Seventeen single replacements in a small binder for a YaaL family protein

The target is a YaaL family protein from a Bacillota bacterium.

Target sequence: MRQLWTSIRDVLNRQFRLFEEETDDLEADNEEVVREAHQEWVGARNYFDNVTDPALVDYAIYAMQAAEKRYMYLLKRARERDGDA

Starting binder sequence: SEISEEEREALEEEARKAVRDLLEAVLESGGRAPPERVEEAARVARRLREVFTDSGMPAPPRLKALERLIAKLRA

Folding the sequences together gives this model.
């Protein structure tokens, strides 16, 4: 009985540590997702710089604006998660 | 037209650069363009608009997009 209870406690403690690591990973993932959103904006900028077909200029600009809005949204969500603490 | 193809391409490149610079300024400023950068872009847009209007040529897509972007950032 005591060994079973100790084993359950060890399992719960391991899950708690995984929770903390997942929380840290979520904060790191938020920073990585924000960084990746910035890199996607850089990619859209490079596409816009190199677009040669006039019919695709609006698409290229919309792509940059979409990447910017996604970046700003992810920054806001990251702040709200930090602020909720 | 009164504008050569080379002159037209240069004007369109000015519009492209203005769009690019303004979007970069928005990103670097955390979602807001500095008012001075918006005013600079607006001066470029007005000058380019006058050139295409005076020449009787349709405004290119890059100029229209620049004007929409400026309007959005001022709203």
């Amino acid at each position: 009985m005591r060994q079973l209870w100790t084993s359950i406690r060890d399992v719960l403690n391991r899950q708690f540590r995984l929770f903390e690591e997942e929380t840290d990973d979520l904060e790191a993932d938020n920073e990585e997702v924000v960084r990746e959103a910035h890199q996607e904006w850089v990619g859209a900028r490079n596409y816009f710089d190199n677009v040669t077909d006039p019919a695709l200029v609006d698409y290229a600009i919309y792509a940059m604006q979409a990447a910017e809005k996604r970046y700003m949204y992810l920054l806001k969500r990251a702040r709200e998660r930090d602020g909720d603490a | 037209s009164e504008i050569s193809e080379e002159e037209r391409e240069a004007l369109e490149e000015e519009a492209r650069k203005a769009v690019r610079d303004l979007l970069e300024a928005v990103l670097e400023s955390g979602g807001r363009a500095p008012p001075e950068r918006v005013e600079e872009a607006a001066r470029v847009a007005r000058r380019l608009r006058e050139v295409f209007t005076d020449s009787g040529m349709p405004a290119p897509p890059r100029l229209k997009a620049l004007e929409r972007l400026i309007a959005k950032l001022r709203a």

Every structure and every binding outcome described here was computed; none was measured in a laboratory.

1. The first variant changed Gly30 to Ile, in a loop of the binder. Scored against the target, it showed a predicted loss in affinity, so the starting design remained the best design so far. Gly30 had only a slight contact with the target's Met72. The model gave no reliable placement for the variant, so the contacts cannot explain the result. One possible reason is that a bulky, branched side chain suits this tight spot poorly.

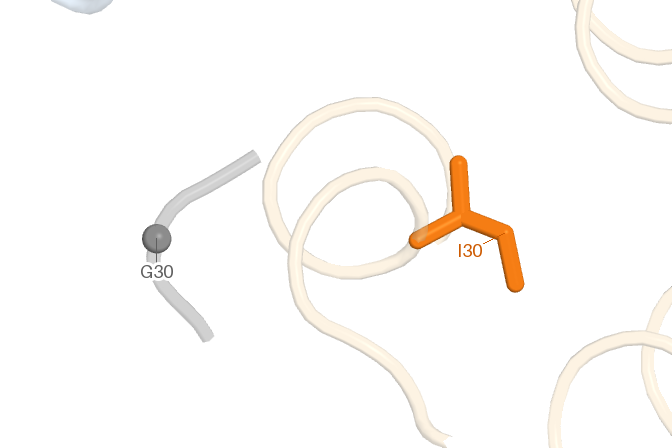
Close-up of Gly30 to Ile, laid onto the earlier design's pose, with the old side chain in gray, the new one in orange and the target in blue; no target residue is close enough to be drawn. Here and below, any dashes link polar atoms that lie close in one sampled model; the text follows the consensus of the predictions, so the two can differ.

2. The next variant changed Val26 to Trp, on the binder's first helix. As far as binding the target goes, this replacement was predicted to be detrimental, and the starting design was kept. Val26 had rested against the target's Glu68, a charged residue that offers a greasy side chain little. Trp is far larger and still mostly hydrophobic, which probably did not help beside that acid. No dependable pose came back to show where the ring went.

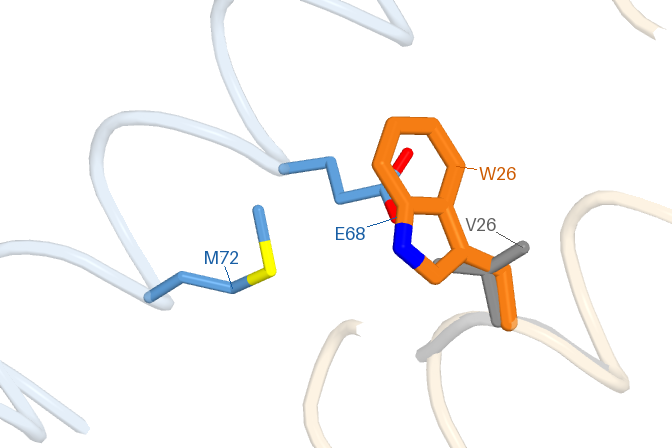
Close-up of Val26 to Trp, laid onto the earlier design's pose, with the target's Glu68 and Met72.

3. Arg16, also on the first helix, was changed to Val. When introduced into this binder, the replacement was predicted to impair binding, and it was not carried forward. The long Arg16 side chain had lain against the target's Phe48. Val is shorter and uncharged, so it probably could not cover that ring as well. The variant's own contacts could not be read with confidence.

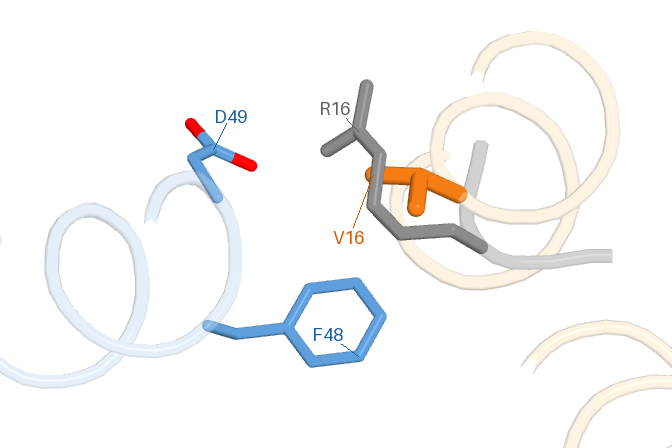
Close-up of Arg16 to Val, with the target's Phe48 and Asp49.

4. Position 26 came up again, this time with Val26 changed to Ser. Carrying this replacement, the binder was predicted to be a far stronger one than the running best, and it became the best design so far. Where Val26 had only rested against the target's Glu68, Ser26 formed a hydrogen bond with it. A small polar side chain probably suits an acidic neighbor better than a greasy one does, which also fits the poor showing of Trp here.

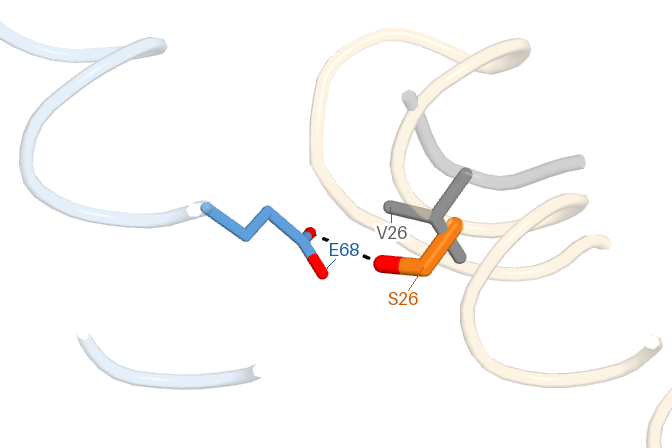
Close-up of Val26 to Ser, with the target's Glu68.

5. With Ser26 in place, Arg20 on the first helix was changed to Gln. Scored against the target, this variant showed a large predicted loss in affinity and was set aside. Arg20 had packed against the target's Arg45 and Phe48 and formed a salt bridge with its Asp49. Gln is polar but carries no charge, so it cannot form that salt bridge, which is the likeliest reason for the drop. The variant's pose was too uncertain to show what replaced it.

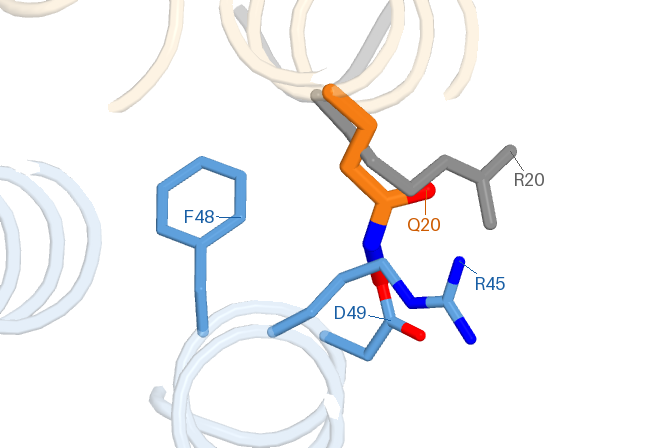
Close-up of Arg20 to Gln, with the target's Arg45, Phe48 and Asp49.

6. Attention moved to the binder's third helix, where Pro61 was changed to Asn. As far as binding goes, the replacement was predicted to be strongly detrimental, and the best design so far stayed as it was. Pro61 had packed against the target's Pro54, one nonpolar surface on another. Asn puts a polar group there instead, which may have weakened that contact, though no trustworthy pose was available to confirm it.

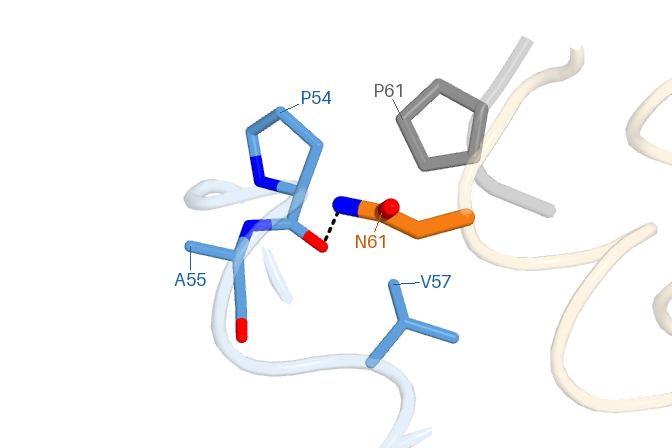
Close-up of Pro61 to Asn, with the target's Pro54, Ala55 and Val57.

7. Gly30 in the loop was tried again, now changed to Arg. When introduced into this binder, the replacement was predicted to impair binding, and Gly30 was retained. The glycine had made only slight contact with the target's Met72. The new Arg30 instead sat near the target's Arg79, and two positive charges close together repel each other. That is a plausible reason for the loss. Ile also did poorly here, so charge may not be the only difficulty at this position.

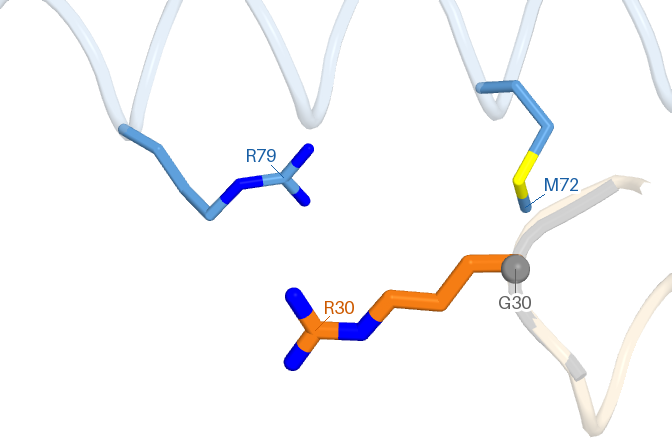
Close-up of Gly30 to Arg, with the target's Met72 and Arg79.

8. Ser26, introduced earlier, was changed to His. Carrying this replacement, the binder was predicted to be no different from the running best, and Ser26 was kept. His26 also formed a hydrogen bond with the target's Glu68 and packed against it as well. The shared feature is the hydrogen bond, which may be what matters most here; the extra contact from the larger ring brought no predicted gain.

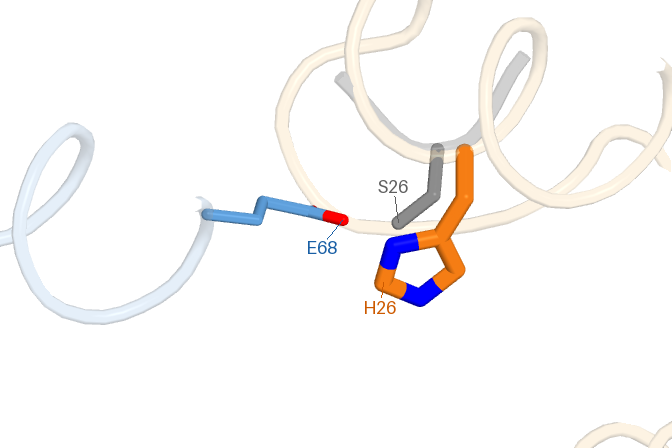
Close-up of Ser26 to His, with the target's Glu68.

9. On the third helix, Arg62 was changed to Lys. Scored against the target, this variant showed a predicted gain in affinity and became the best design so far, now carrying Ser26 and Lys62. Both side chains made a hydrogen bond to the backbone of the target's Val51 and packed against its Val57. The contacts are the same before and after, so they do not explain the improvement. What they do show is that the smaller positive side chain can do the same job.

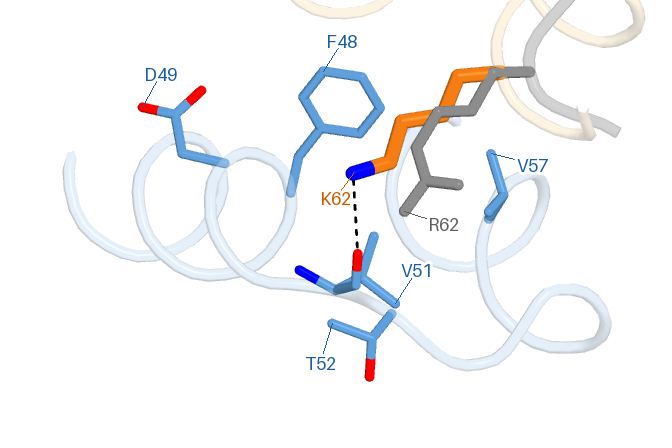
Close-up of Arg62 to Lys, with the target's Phe48, Asp49, Val51, Thr52 and Val57.

10. The new Lys62 was then changed to Leu. As far as binding goes, this was predicted to be neutral, and Lys62 stayed. Leu62 lost the hydrogen bond to the Val51 backbone and the packing on Val57, and packed on the target's Phe48 instead. Nearby, the binder's Arg16 gained hydrogen bonds to the backbones of Phe48 and Val51 but gave up its salt bridge with Asp49, while Arg20 no longer sat close to the like-charged Arg45. These gains and losses may roughly cancel.

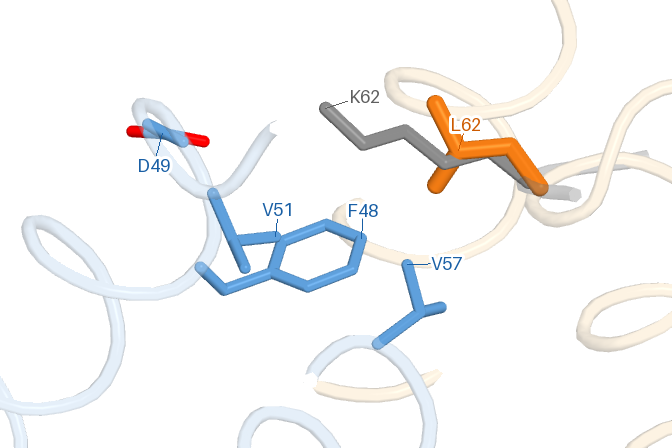
Close-up of Lys62 to Leu, with the target's Phe48, Asp49, Val51 and Val57.

11. One turn further along the third helix, Ala65 was changed to Met. When introduced into this binder, the replacement was predicted to impair binding severely, and Ala65 was kept. The small alanine had only light contact with the target's Val57, Asp58 and Ile61. Met is much longer, and there may be no room for it where the two proteins lie this close. Without a reliable pose, that remains a guess.

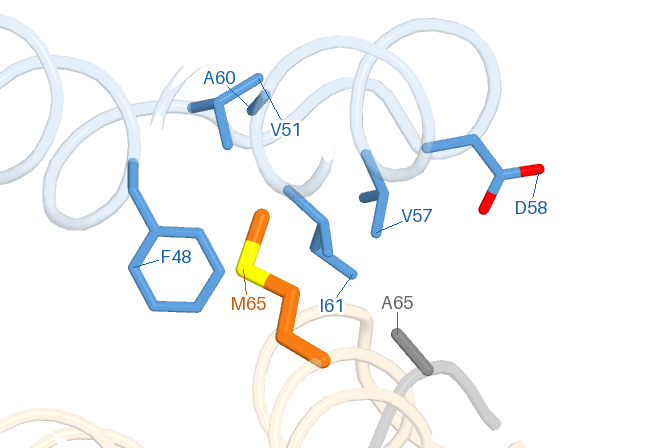
Close-up of Ala65 to Met, with the target's Phe48, Val51, Val57, Asp58, Ala60 and Ile61.

12. Back on the first helix, Leu27 was changed to Phe. Carrying this replacement, the binder was predicted to be stronger than the running best, so Phe27 joined Ser26 and Lys62 in the best design so far. Leu27 had packed against the target's Trp41, Glu68, Tyr71 and Met72. Phe27 kept all four contacts and added His38. A larger, aromatic side chain probably fills this largely aromatic pocket more fully.

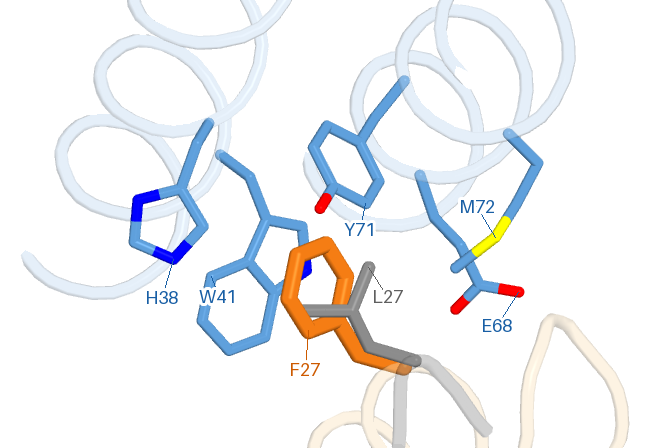
Close-up of Leu27 to Phe, with the target's His38, Trp41, Glu68, Tyr71 and Met72.

13. Arg68, on the third helix, was changed to Lys. Scored against the target, this variant showed no predicted change in affinity, and Arg68 was retained. Either side chain formed a salt bridge with the target's Asp58, so the positive charge seems to be what counts. The backbone of the binder's Phe27 also gained a hydrogen bond to Glu68, with no visible benefit to the prediction.

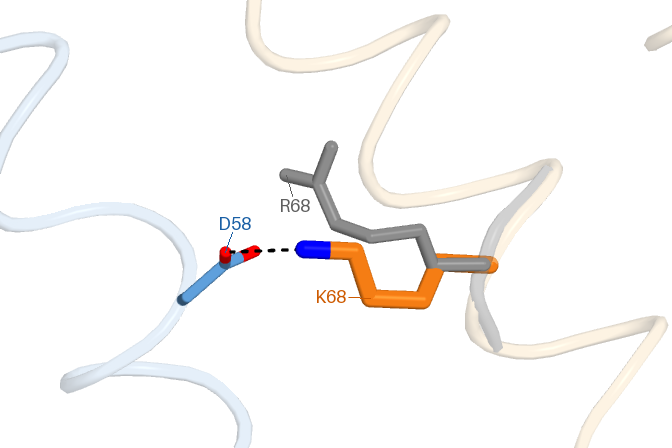
Close-up of Arg68 to Lys, with the target's Asp58.

14. Phe27 was changed to Glu. As far as binding goes, the replacement was predicted to be strongly detrimental, and Phe27 stayed. Glu27 gained a salt bridge with the target's Lys69 and touched Glu68 and Met72, but lost His38, Trp41 and Tyr71. Elsewhere, Lys62 picked up contacts with Phe48 and the Asp49 backbone, while Ser26 lost its hydrogen bond to Glu68. One new salt bridge probably could not repay the lost aromatic packing, especially with an acid placed beside Glu68.

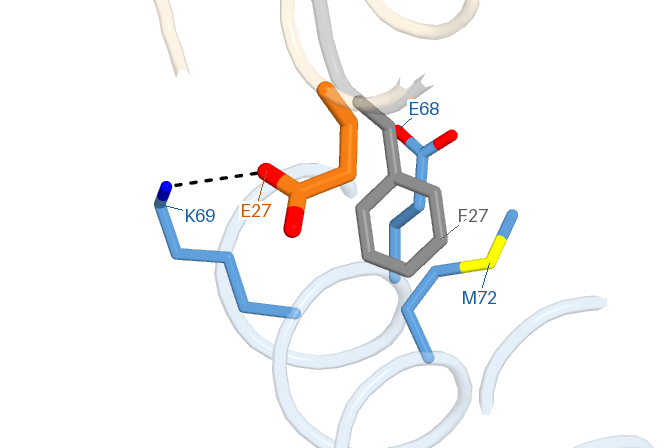
Close-up of Phe27 to Glu, with the old binder laid onto the new pose and the target's Glu68, Lys69 and Met72.

15. Pro61 was tested a second time, changed to Val. When introduced into this binder, the replacement was predicted to impair binding severely, and Pro61 was kept. Pro61 had packed against the target's Pro54. Val is nonpolar too, so loss of greasiness cannot be the whole story at this position; the shape of proline itself may matter. The variant's pose was not dependable enough to settle the question.

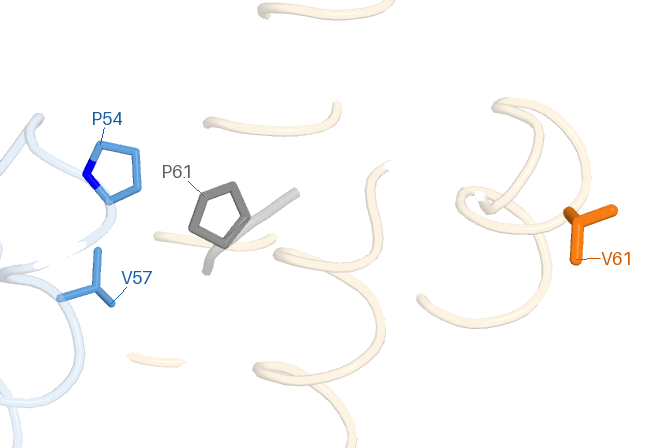
Close-up of Pro61 to Val, laid onto the earlier design's pose, with the target's Pro54 and Val57.

16. In the loop, Gly31 was changed to Ile. Carrying this replacement, the binder was predicted to be far weaker than the running best, and Gly31 remained. The glycine had lightly touched the target's Glu68 and Met72; Ile31 made only a faint contact with Lys69. Arg16 lost its salt bridge with Asp49 and Glu24 lost its packing on Trp41 and Arg45, though Lys62 gained contacts with Phe48 and the Asp49 backbone. The added bulk probably disturbed the fit well beyond the loop.

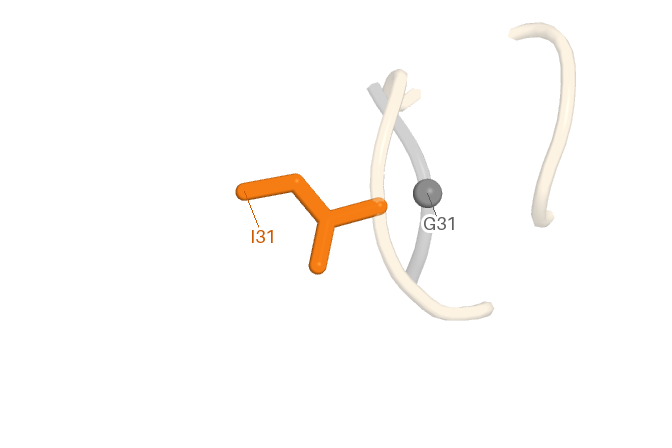
Close-up of Gly31 to Ile, with the old binder laid onto the new pose; no target residue is close enough to be drawn.

17. Leu23, on the first helix, was changed to Phe. Scored against the target, this variant showed a predicted loss in affinity, and Leu23 was kept. Phe23 held on to the target's Met64 and Gln65 and added Ile61. Yet Val19 lost its contact with Ile61, Glu24 lost Trp41 and Phe27 lost Glu68, despite small gains around Pro61, Lys62 and Ala65. The larger ring probably crowded its neighbors.

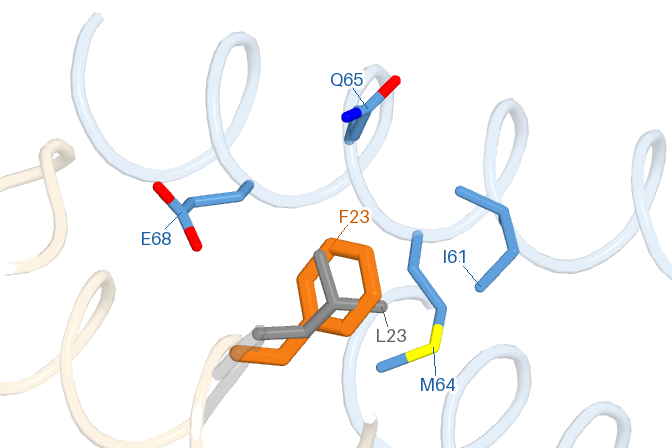
Close-up of Leu23 to Phe, with the target's Ile61, Met64, Gln65 and Glu68.

The overall best design is therefore the one from the twelfth variant, carrying Val26 to Ser, Arg62 to Lys and Leu27 to Phe. It was predicted to bind far more strongly than the starting design.

Final binder sequence: SEISEEEREALEEEARKAVRDLLEASFESGGRAPPERVEEAARVARRLREVFTDSGMPAPPKLKALERLIAKLRA

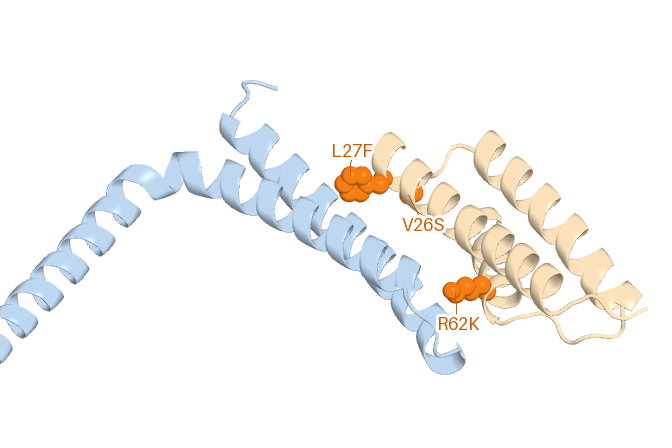
The whole final complex, with the target in pale blue, the binder in pale orange and the side chains that differ from the start as orange spheres.

What this target wants from a binder

The predictions favor a first helix that mixes charge with greasy packing. At position 27, a large aromatic side chain suits the target's His38, Trp41, Tyr71 and Met72, and an acid does not. Position 26 needs a polar side chain that can hydrogen-bond to Glu68; Ser and His did equally well, while Val and Trp did worse. Position 20 calls for a positive charge facing Asp49, and position 16 favors Arg over Val beside Phe48. At position 23, Leu is preferred to the bulkier Phe.

On the third helix, Pro61 is best left alone, since both a polar and a nonpolar substitute were predicted to cost a great deal. Position 62 is more forgiving: Lys was predicted to beat Arg, but Leu matched Lys. Position 68 needs a positive charge for Asp58, from either Arg or Lys. Position 65 should stay small.

The things to avoid are bulk at Gly30, Gly31 and Ala65, and a positive charge near the target's Arg79. Where no reliable pose was available, as at positions 61 and 65, the preference is clearer than its cause.